Student: The target is the mRNA interferase MazF6 from Gimesia panareensis, or possibly one domain of it. Its site combines strands, loops and a little helix, and the binder is a nanobody.

Target sequence: MQRSDVILVEIPYVGAAGSKIRPALVMQNDVLNAQLNETIIAEITSNTRQRFRDNNVLIEITTSEGRATGLLSDSLVRGNRLHTVPQSDIQRVIGSLSDSLMQQVEAAVNNALDC

Starting binder: QVQLQESGGGLVQAGGSLRLSCAASERTLNNYVFGWFRQGPGKEREFAAAIWWDDGITYYADSVKGRFTISRDNDKNTVYLQMNSLKPDDTAVYYCAAKEYTLTGGGRPVWGELYWGQGTQVTVSS

Modelled complex:
């Protein structure tokens, strides 16, 4: 996998036993992806109710950029929902974001982190 | 072009179970992802569950997780949706869908079009 990949990854439940396979966006740079056993991801959700928040980026699957992500419904990349996960927990690469969508995600993450 | 035929819908009481089937017309399904979607009265169609045919990895919407199970039978070229602990809010037309992909030399998918079945009605009475 590499930065900008859309992946299916196993994420442990907070406060409960078990884990959940979820779509996510690889955010960690590829130098670190090649050197480390972990990576940094942003969560992706199919709940688009908060699509106007500046910490979220809407992906519309009817667009050419959205189709390239492999997502099955309109979704949000959640710039405030960052995880460090083992690369071995990545189950599948299902697509990628365009450079334009990645720039929007970078802005959304910056907004969430006040950078 | 894959063709999809759903079956197994019907009327069931709350708390009950149903199993939906989706038969696919293609001989080889390894490069397909299959999904179940549903559309309740007056609502937009929403994603419920997906399965990648080749490795069997599944993914579920939060609204159905723990109650619905997607699976496949390689011998029958059929995808199933087992629905347990059904609620009146699960009342909907359920659609099978499939999307083909081709892997590039880097292992990244290039996606084809999304194909839909005709839908099957599920009605959950209180």
């Amino acid at each position: 996998m590499q930065r900008s990949d859309v992946i299916l990854v196993e994420i442990p439940y907070v406060g409960a036993a078990g884990s959940k396979i979820r779509p996510a966006l690889v955010m960690q740079n590829d130098v670190l992806n090649a050197q480390l056993n972990e990576t940094i991801i942003a969560e992706i959700t199919s709940n688009t109710r908060q699509r106007f928040r500046d910490n979220n980026v809407l992906i519309e699957i009817t667009t050419s950029e959205g189709r390239a992500t492999g997502l099955l419904s309109d979704s949000l990349v959640r710039g405030n929902r960052l995880h460090t996960v083992p690369q071995s927990d990545i189950q599948r690469v299902i697509g990628s974001l365009s450079d334009s969508l990645m720039q929007q995600v970078e802005a959304a993450v910056n907004n969430a982190l006040d950078c | 072009q894959v063709q999809l035929q759903e079956s197994g819908g019907g009327l069931v009481q709350a708390g009950g179970s149903l199993r939906l089937s989706c038969a696919a017309s293609e001989r080889t399904l390894n490069n397909y992802v299959f999904g179940w979607f549903r559309q309740g009265p007056g609502k937009e169609r929403e994603f419920a569950a997906a399965i990648w045919w080749d490795d069997g990895i599944t993914y579920y919407a939060d609204s159905v997780k723990g109650r619905f199970t997607i699976s496949r039978d390689n011998d029958k070229n059929t995808v199933y949706l087992q629905m347990n602990s059904l609620k009146p809010d699960d009342t909907a037309v359920y659609y099978c869908a499939a999307k083909e992909y081709t892997l590039t030399g880097g292992g990244r998918p290039v996606w084809g079009e999304l194909y839909w079945g005709q839908g099957t009605q599920v009605t959950v009475s209180s």

How do they meet?

Tutor: Every structure and outcome here is computed rather than measured. Numbering runs sequentially along each chain, without an antibody scheme. The binder's CDR2 loop gathers around target Arg92, CDR3 covers target Ile94, and Val33, Phe37 and Phe47 of the binder surround target Leu72. This design is our initial running best.

Student: In CDR2, Ile57 rests against target Gln91 and Tyr59 against target Pro23. Is predicted binding gained or reduced with isoleucine 57 to aspartate and tyrosine 59 to glutamate?

Tutor: Reduced, greatly, and no reliable pose emerges. Replacing two packing side chains with acids probably costs nonpolar contact, though neither substitution can be blamed alone.

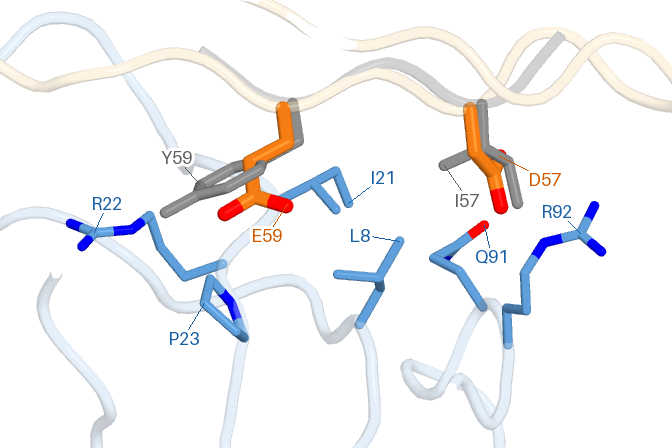
Isoleucine 57 to aspartate and tyrosine 59 to glutamate near target Pro23 and Gln91, with old side chains gray, new ones orange and target residues blue. Here and below, any dashes link polar atoms that lie close in one sampled model; the text counts only contacts that most of the models share.

Student: CDR2's Asp55 forms a salt bridge with target Arg92. I'm curious whether aspartate 55 to phenylalanine leaves the target bound more firmly than the running best does.

Tutor: No, far less firmly in the prediction. Phe55 only grazes Arg92. Binder Ile57 gains contact with that arginine, but this apparently cannot replace the charge pairing.

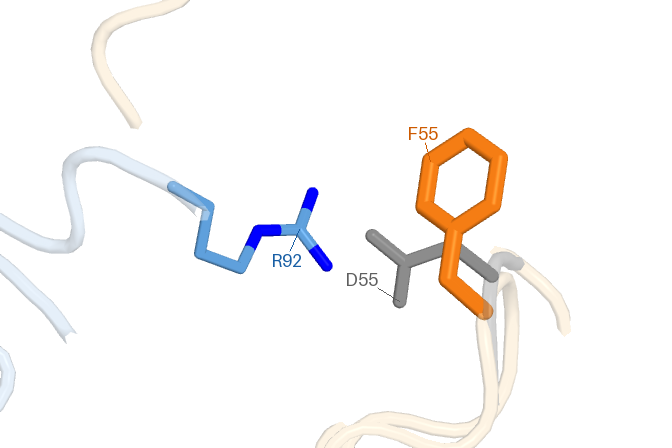
Aspartate 55 to phenylalanine beside target Arg92.

Student: In CDR3, Arg108 touches target Gln2 and pairs with Asp5, while Glu113 has no lasting partner. Is arginine 108 to tyrosine with glutamate 113 to aspartate harmful or helpful?

Tutor: Helpful, the prediction suggests, and this becomes the running best. Tyr108 hydrogen bonds to target Gln2 and Asp5 and lies against Asp5 and Val93. Asp113 forms a salt bridge with target Arg67. Binder Tyr59 and Lys99 also pick up target Leu8 and Leu72, respectively. The shorter acid may place its charge better, but the two substitutions aren't separated here.

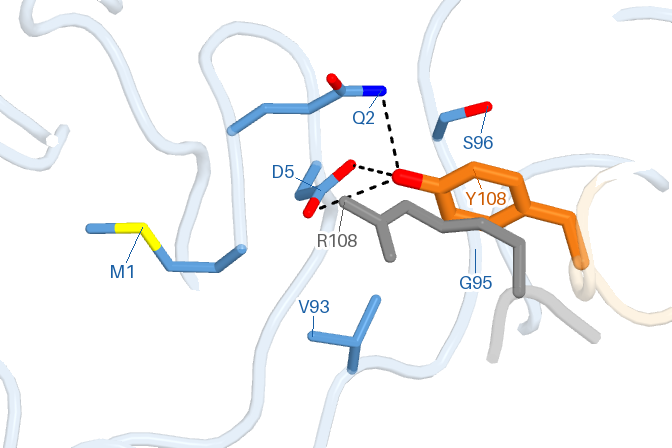
Arginine 108 to tyrosine near target Gln2, Asp5 and Val93.

Student: Trp52 in CDR2 sits against target Leu8, Arg92 and Ile94. How's predicted binding affected by tryptophan 52 to alanine?

Tutor: Very negatively, and the binder can't be placed with confidence. A methyl group presumably cannot cover the surface that the broad aromatic ring does.

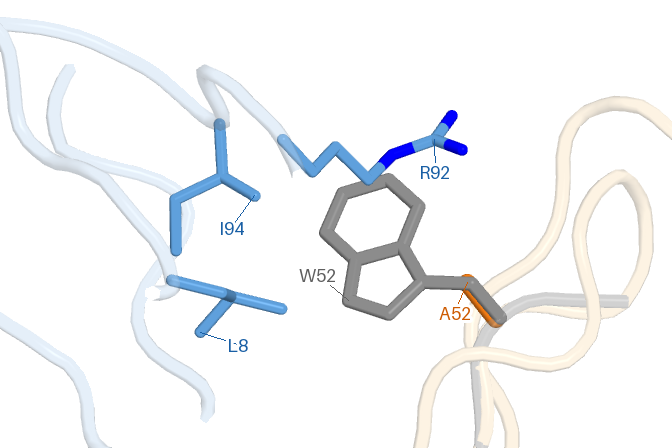
Tryptophan 52 to alanine, overlaid on the earlier pose, with target Leu8, Arg92 and Ile94.

Student: CDR3's Lys99 hydrogen bonds to the backbone of target Leu71 and touches Leu72. Tag the lysine 99 to arginine variant as better, worse or a tie.

Tutor: A predicted tie, so lysine stays. Arg99 keeps the Leu72 contact but brings its positive charge near target Arg67, seemingly at little net cost.

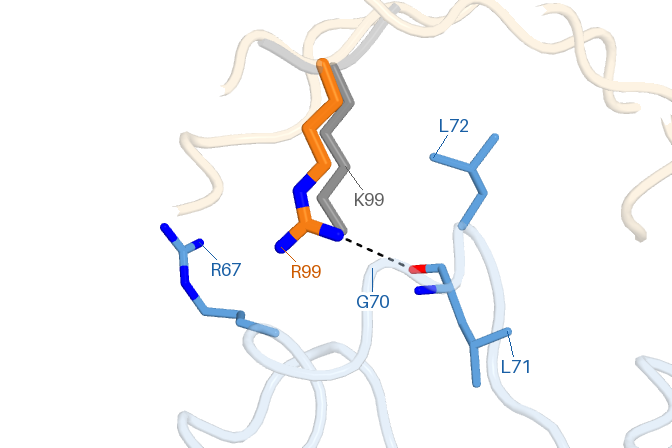
Lysine 99 to arginine near target Arg67, Leu71 and Leu72.

Student: CDR2's Thr58 only brushes target Ile21, and Lys99 has those same contacts. Is binding gained or reduced with threonine 58 to valine and lysine 99 to methionine?

Tutor: Neither; it's predicted to be about unchanged, and neither is kept. Val58 remains marginal, while Met99 touches target Leu72 without the backbone hydrogen bond. That suggests the lysine's bond and charge are dispensable.

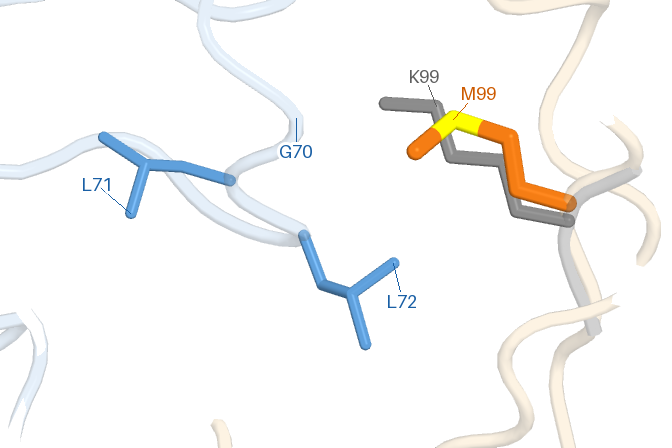
Lysine 99 to methionine near target Gly70, Leu71 and Leu72.

Student: Back to binder Trp52, against target Leu8, Arg92 and Ile94. I'd appreciate your insight on whether tryptophan 52 to tyrosine holds the target more firmly than the running best does.

Tutor: Yes, more firmly as modelled, so Tyr52 joins the running best. It touches the same residues, so the contacts don't explain the gain. Given the alanine result, the site may need a ring but fit a smaller one more comfortably.

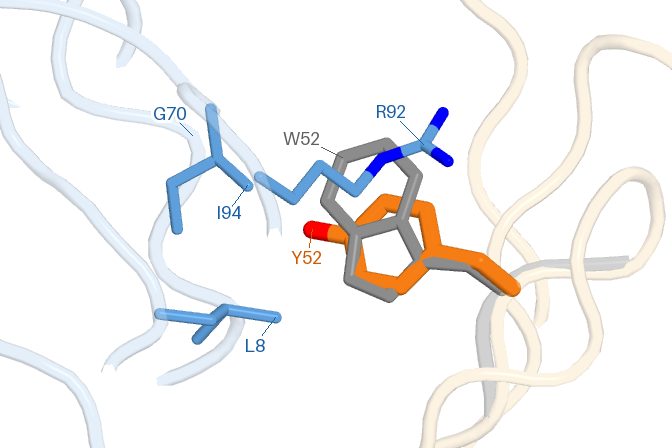
Tryptophan 52 to tyrosine among target Leu8, Arg92 and Ile94.

Student: CDR1's Phe34 scarcely reaches target Leu72, while CDR2's Tyr59 covers target Leu8, Ile21 and Pro23. Is phenylalanine 34 to tryptophan with tyrosine 59 to arginine harmful or helpful?

Tutor: Very harmful, by prediction, with no dependable pose. Arginine may suit that nonpolar patch poorly, or the bulkier tryptophan may disturb the binder's own fold. The earlier variant with glutamate at 59 also fares badly, but it too has a second substitution.

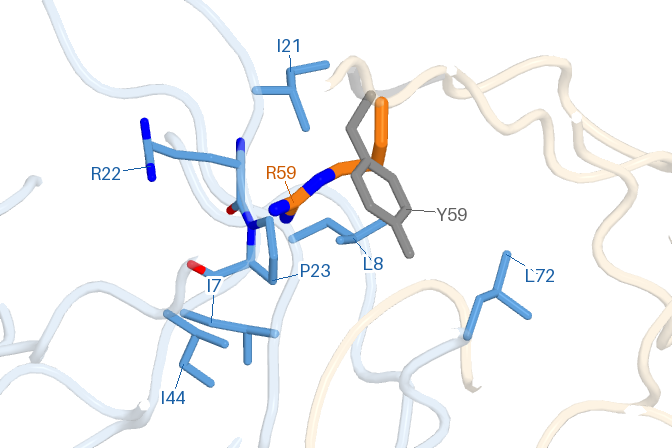
Tyrosine 59 to arginine, overlaid on the earlier pose, with target Leu8, Ile21 and Pro23.

Student: Leu114 in CDR3 just skims target Leu72. How's binding affected by leucine 114 to phenylalanine?

Tutor: It isn't, really, in the prediction, so leucine stays. The larger ring does settle against Leu72, but other binder residues already surround that side chain, so more contact may add little.

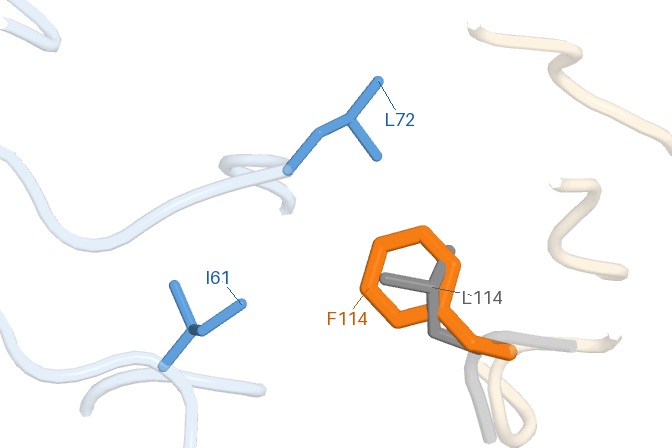
Leucine 114 to phenylalanine near target Ile61 and Leu72.

Student: Binder Tyr52 meets target Leu8, Arg92 and Ile94, binder Ile57 meets target Ile21 and Gln91, and Leu114 still skims Leu72. How would you tag tyrosine 52 to phenylalanine, isoleucine 57 to lysine and leucine 114 to isoleucine together: better, worse or tie?

Tutor: Worse, by a large predicted margin. Phe52 keeps the same partners, Lys57 hydrogen bonds to Gln91 but leaves Ile21, and Ile114 has no persistent contact. Binder Tyr108 loses its bond to target Gln2 and its contact with Gly95, and binder Lys65 nears the like charge of target Arg22. A new lysine close to target Arg92 is a plausible culprit, but the missing hydroxyl at 52 or the change at 114 could also matter.

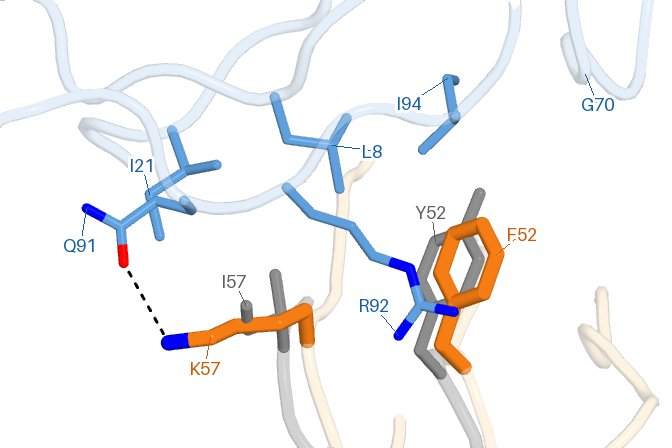
Tyrosine 52 to phenylalanine and isoleucine 57 to lysine near target Leu8, Ile21, Gln91 and Arg92.

Student: CDR3's Tyr108 hydrogen bonds to target Gln2 and Asp5 and lies along Asp5, Val93 and Gly95. Is binding gained or reduced with tyrosine 108 to glycine?

Tutor: Neither; computed binding is about the same, and tyrosine stays. Glycine gives up all those contacts, so they seem to contribute little on balance. This hints that the earlier gain comes from Asp113, or from removing Arg108.

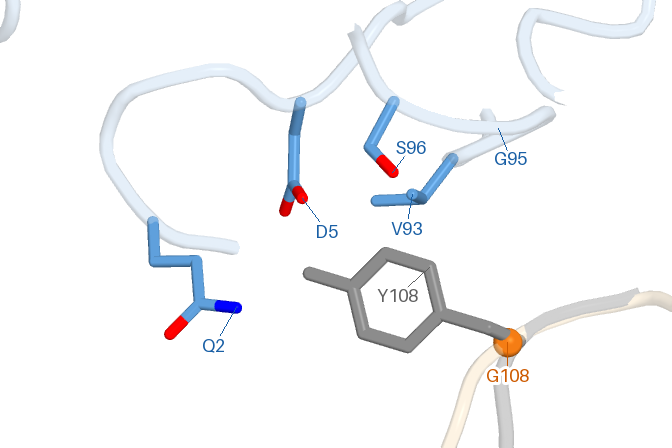
Tyrosine 108 to glycine near target Gln2, Asp5, Val93 and Gly95.

Student: In CDR3, Lys99 touches target Leu72, while Trp111 rests on target Gly70 and Ile94 and hydrogen bonds to the Ile94 backbone. I'm curious whether lysine 99 to aspartate with tryptophan 111 to phenylalanine leaves the target bound more firmly.

Tutor: No, much less firmly according to the prediction, and the pose is uncertain. Phenylalanine lacks the ring NH that donates that hydrogen bond, which could explain the loss, though Asp99 may share the blame.

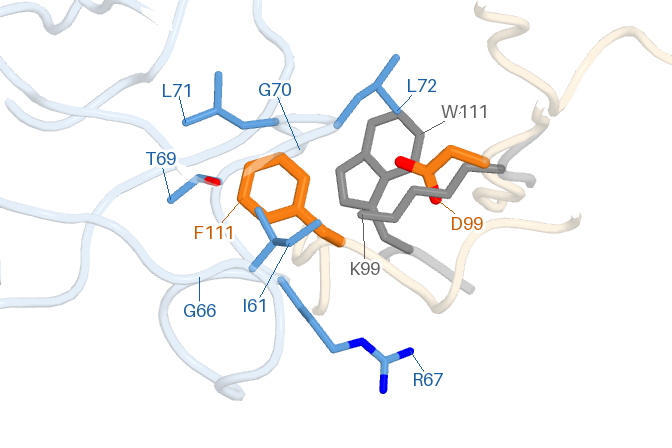
Tryptophan 111 to phenylalanine and lysine 99 to aspartate, overlaid on the earlier pose, with target Arg67, Gly70 and Leu72.

Student: With Tyr52 now in the binder and Lys99 against target Leu72, is lysine 99 to arginine harmful or helpful?

Tutor: Neither, apparently; the prediction is again level, and lysine stays. Here Arg99 trades the Leu72 contact for a hydrogen bond to the backbone of target Leu71 and sits near target Arg67. These effects may be small or may cancel.

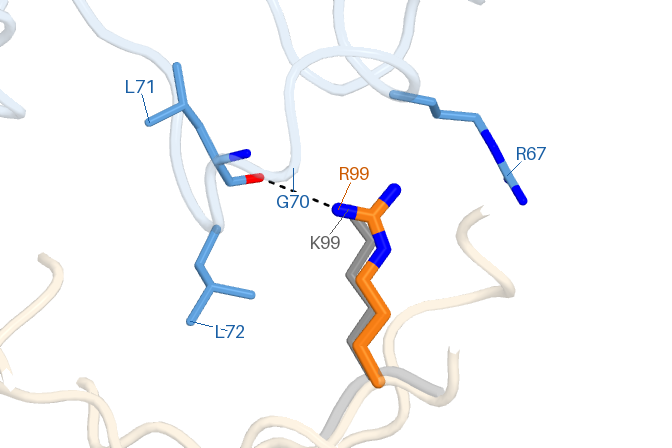
Lysine 99 to arginine beside target Arg67, Gly70, Leu71 and Leu72.

Student: CDR2's Asp54 makes a salt bridge with target Arg92, and Lys99 still touches Leu72. How's predicted binding affected by aspartate 54 to tyrosine and lysine 99 to isoleucine?

Tutor: Negatively, and strongly so. Neither new residue keeps hold of the target. Binder Val33, Tyr52 and Tyr59 lose target Leu72, Ile94 and Ile21, respectively, although the framework gains contacts with target Thr45 and Ser73. Since position 99 tolerates arginine and methionine, the lost salt bridge is the likelier cause, but branched isoleucine may also fit poorly.

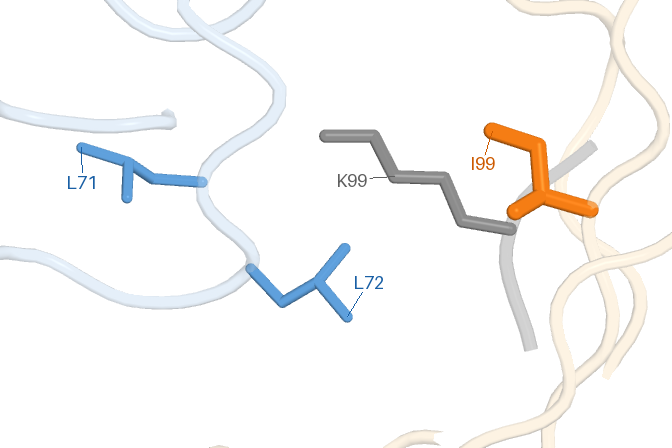
Lysine 99 to isoleucine near target Leu71 and Leu72.

Student: Binder Thr58 and Leu114 lightly brush target Ile21 and Leu72, respectively, and Tyr108 meets target Gln2, Asp5, Val93 and Gly95. Tag the variant with threonine 58 to serine, tyrosine 108 to leucine and leucine 114 to phenylalanine: better, worse or tie.

Tutor: Better in the prediction, and it becomes the running best. Ser58 still hardly reaches Ile21, Leu108 touches only Gly95, and Phe114 lies against Leu72. Binder Lys65 also nears positively charged target Arg22. Phe114 alone is a tie, so the gain may depend on the combination, and no single substitution earns the credit.

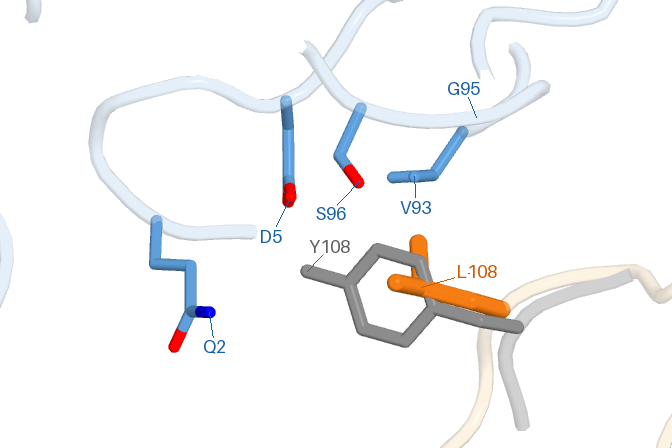
Tyrosine 108 to leucine near target Asp5, Val93 and Gly95.

Student: Which design is best overall?

Tutor: That one, with a confidently modelled interface and far better predicted binding than the start. It carries Tyr52, Ser58, Leu108, Asp113 and Phe114.

Final binder: QVQLQESGGGLVQAGGSLRLSCAASERTLNNYVFGWFRQGPGKEREFAAAIYWDDGISYYADSVKGRFTISRDNDKNTVYLQMNSLKPDDTAVYYCAAKEYTLTGGGLPVWGDFYWGQGTQVTVSS

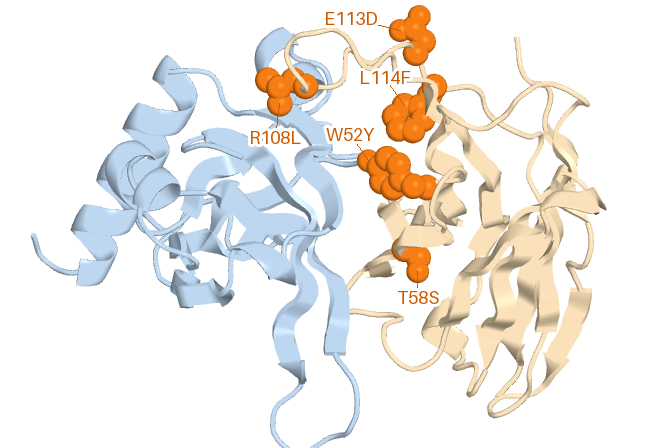
The final complex, with the target pale blue, the binder pale orange and side chains that differ from the start as orange spheres.

Student: So what does this target want from a binder?

Tutor: The predictions favor acids at binder positions 54 and 55 facing target Arg92, and probably aspartate at 113 facing target Arg67. They favor an aromatic ring at 52, with tyrosine ahead of tryptophan. Variants with several substitutions suggest keeping binder Ile57 and Tyr59 over the patch around target Ile21, and binder Trp111 for its bond to the target backbone. Nonpolar side chains at 33, 37, 47 and 114 enclose target Leu72, though the first three are never varied. Positions 58, 99 and 108 look more forgiving. The predictions argue against shrinking 52 to alanine, removing either acid beside Arg92 and, less certainly, putting charges at 57 or 59.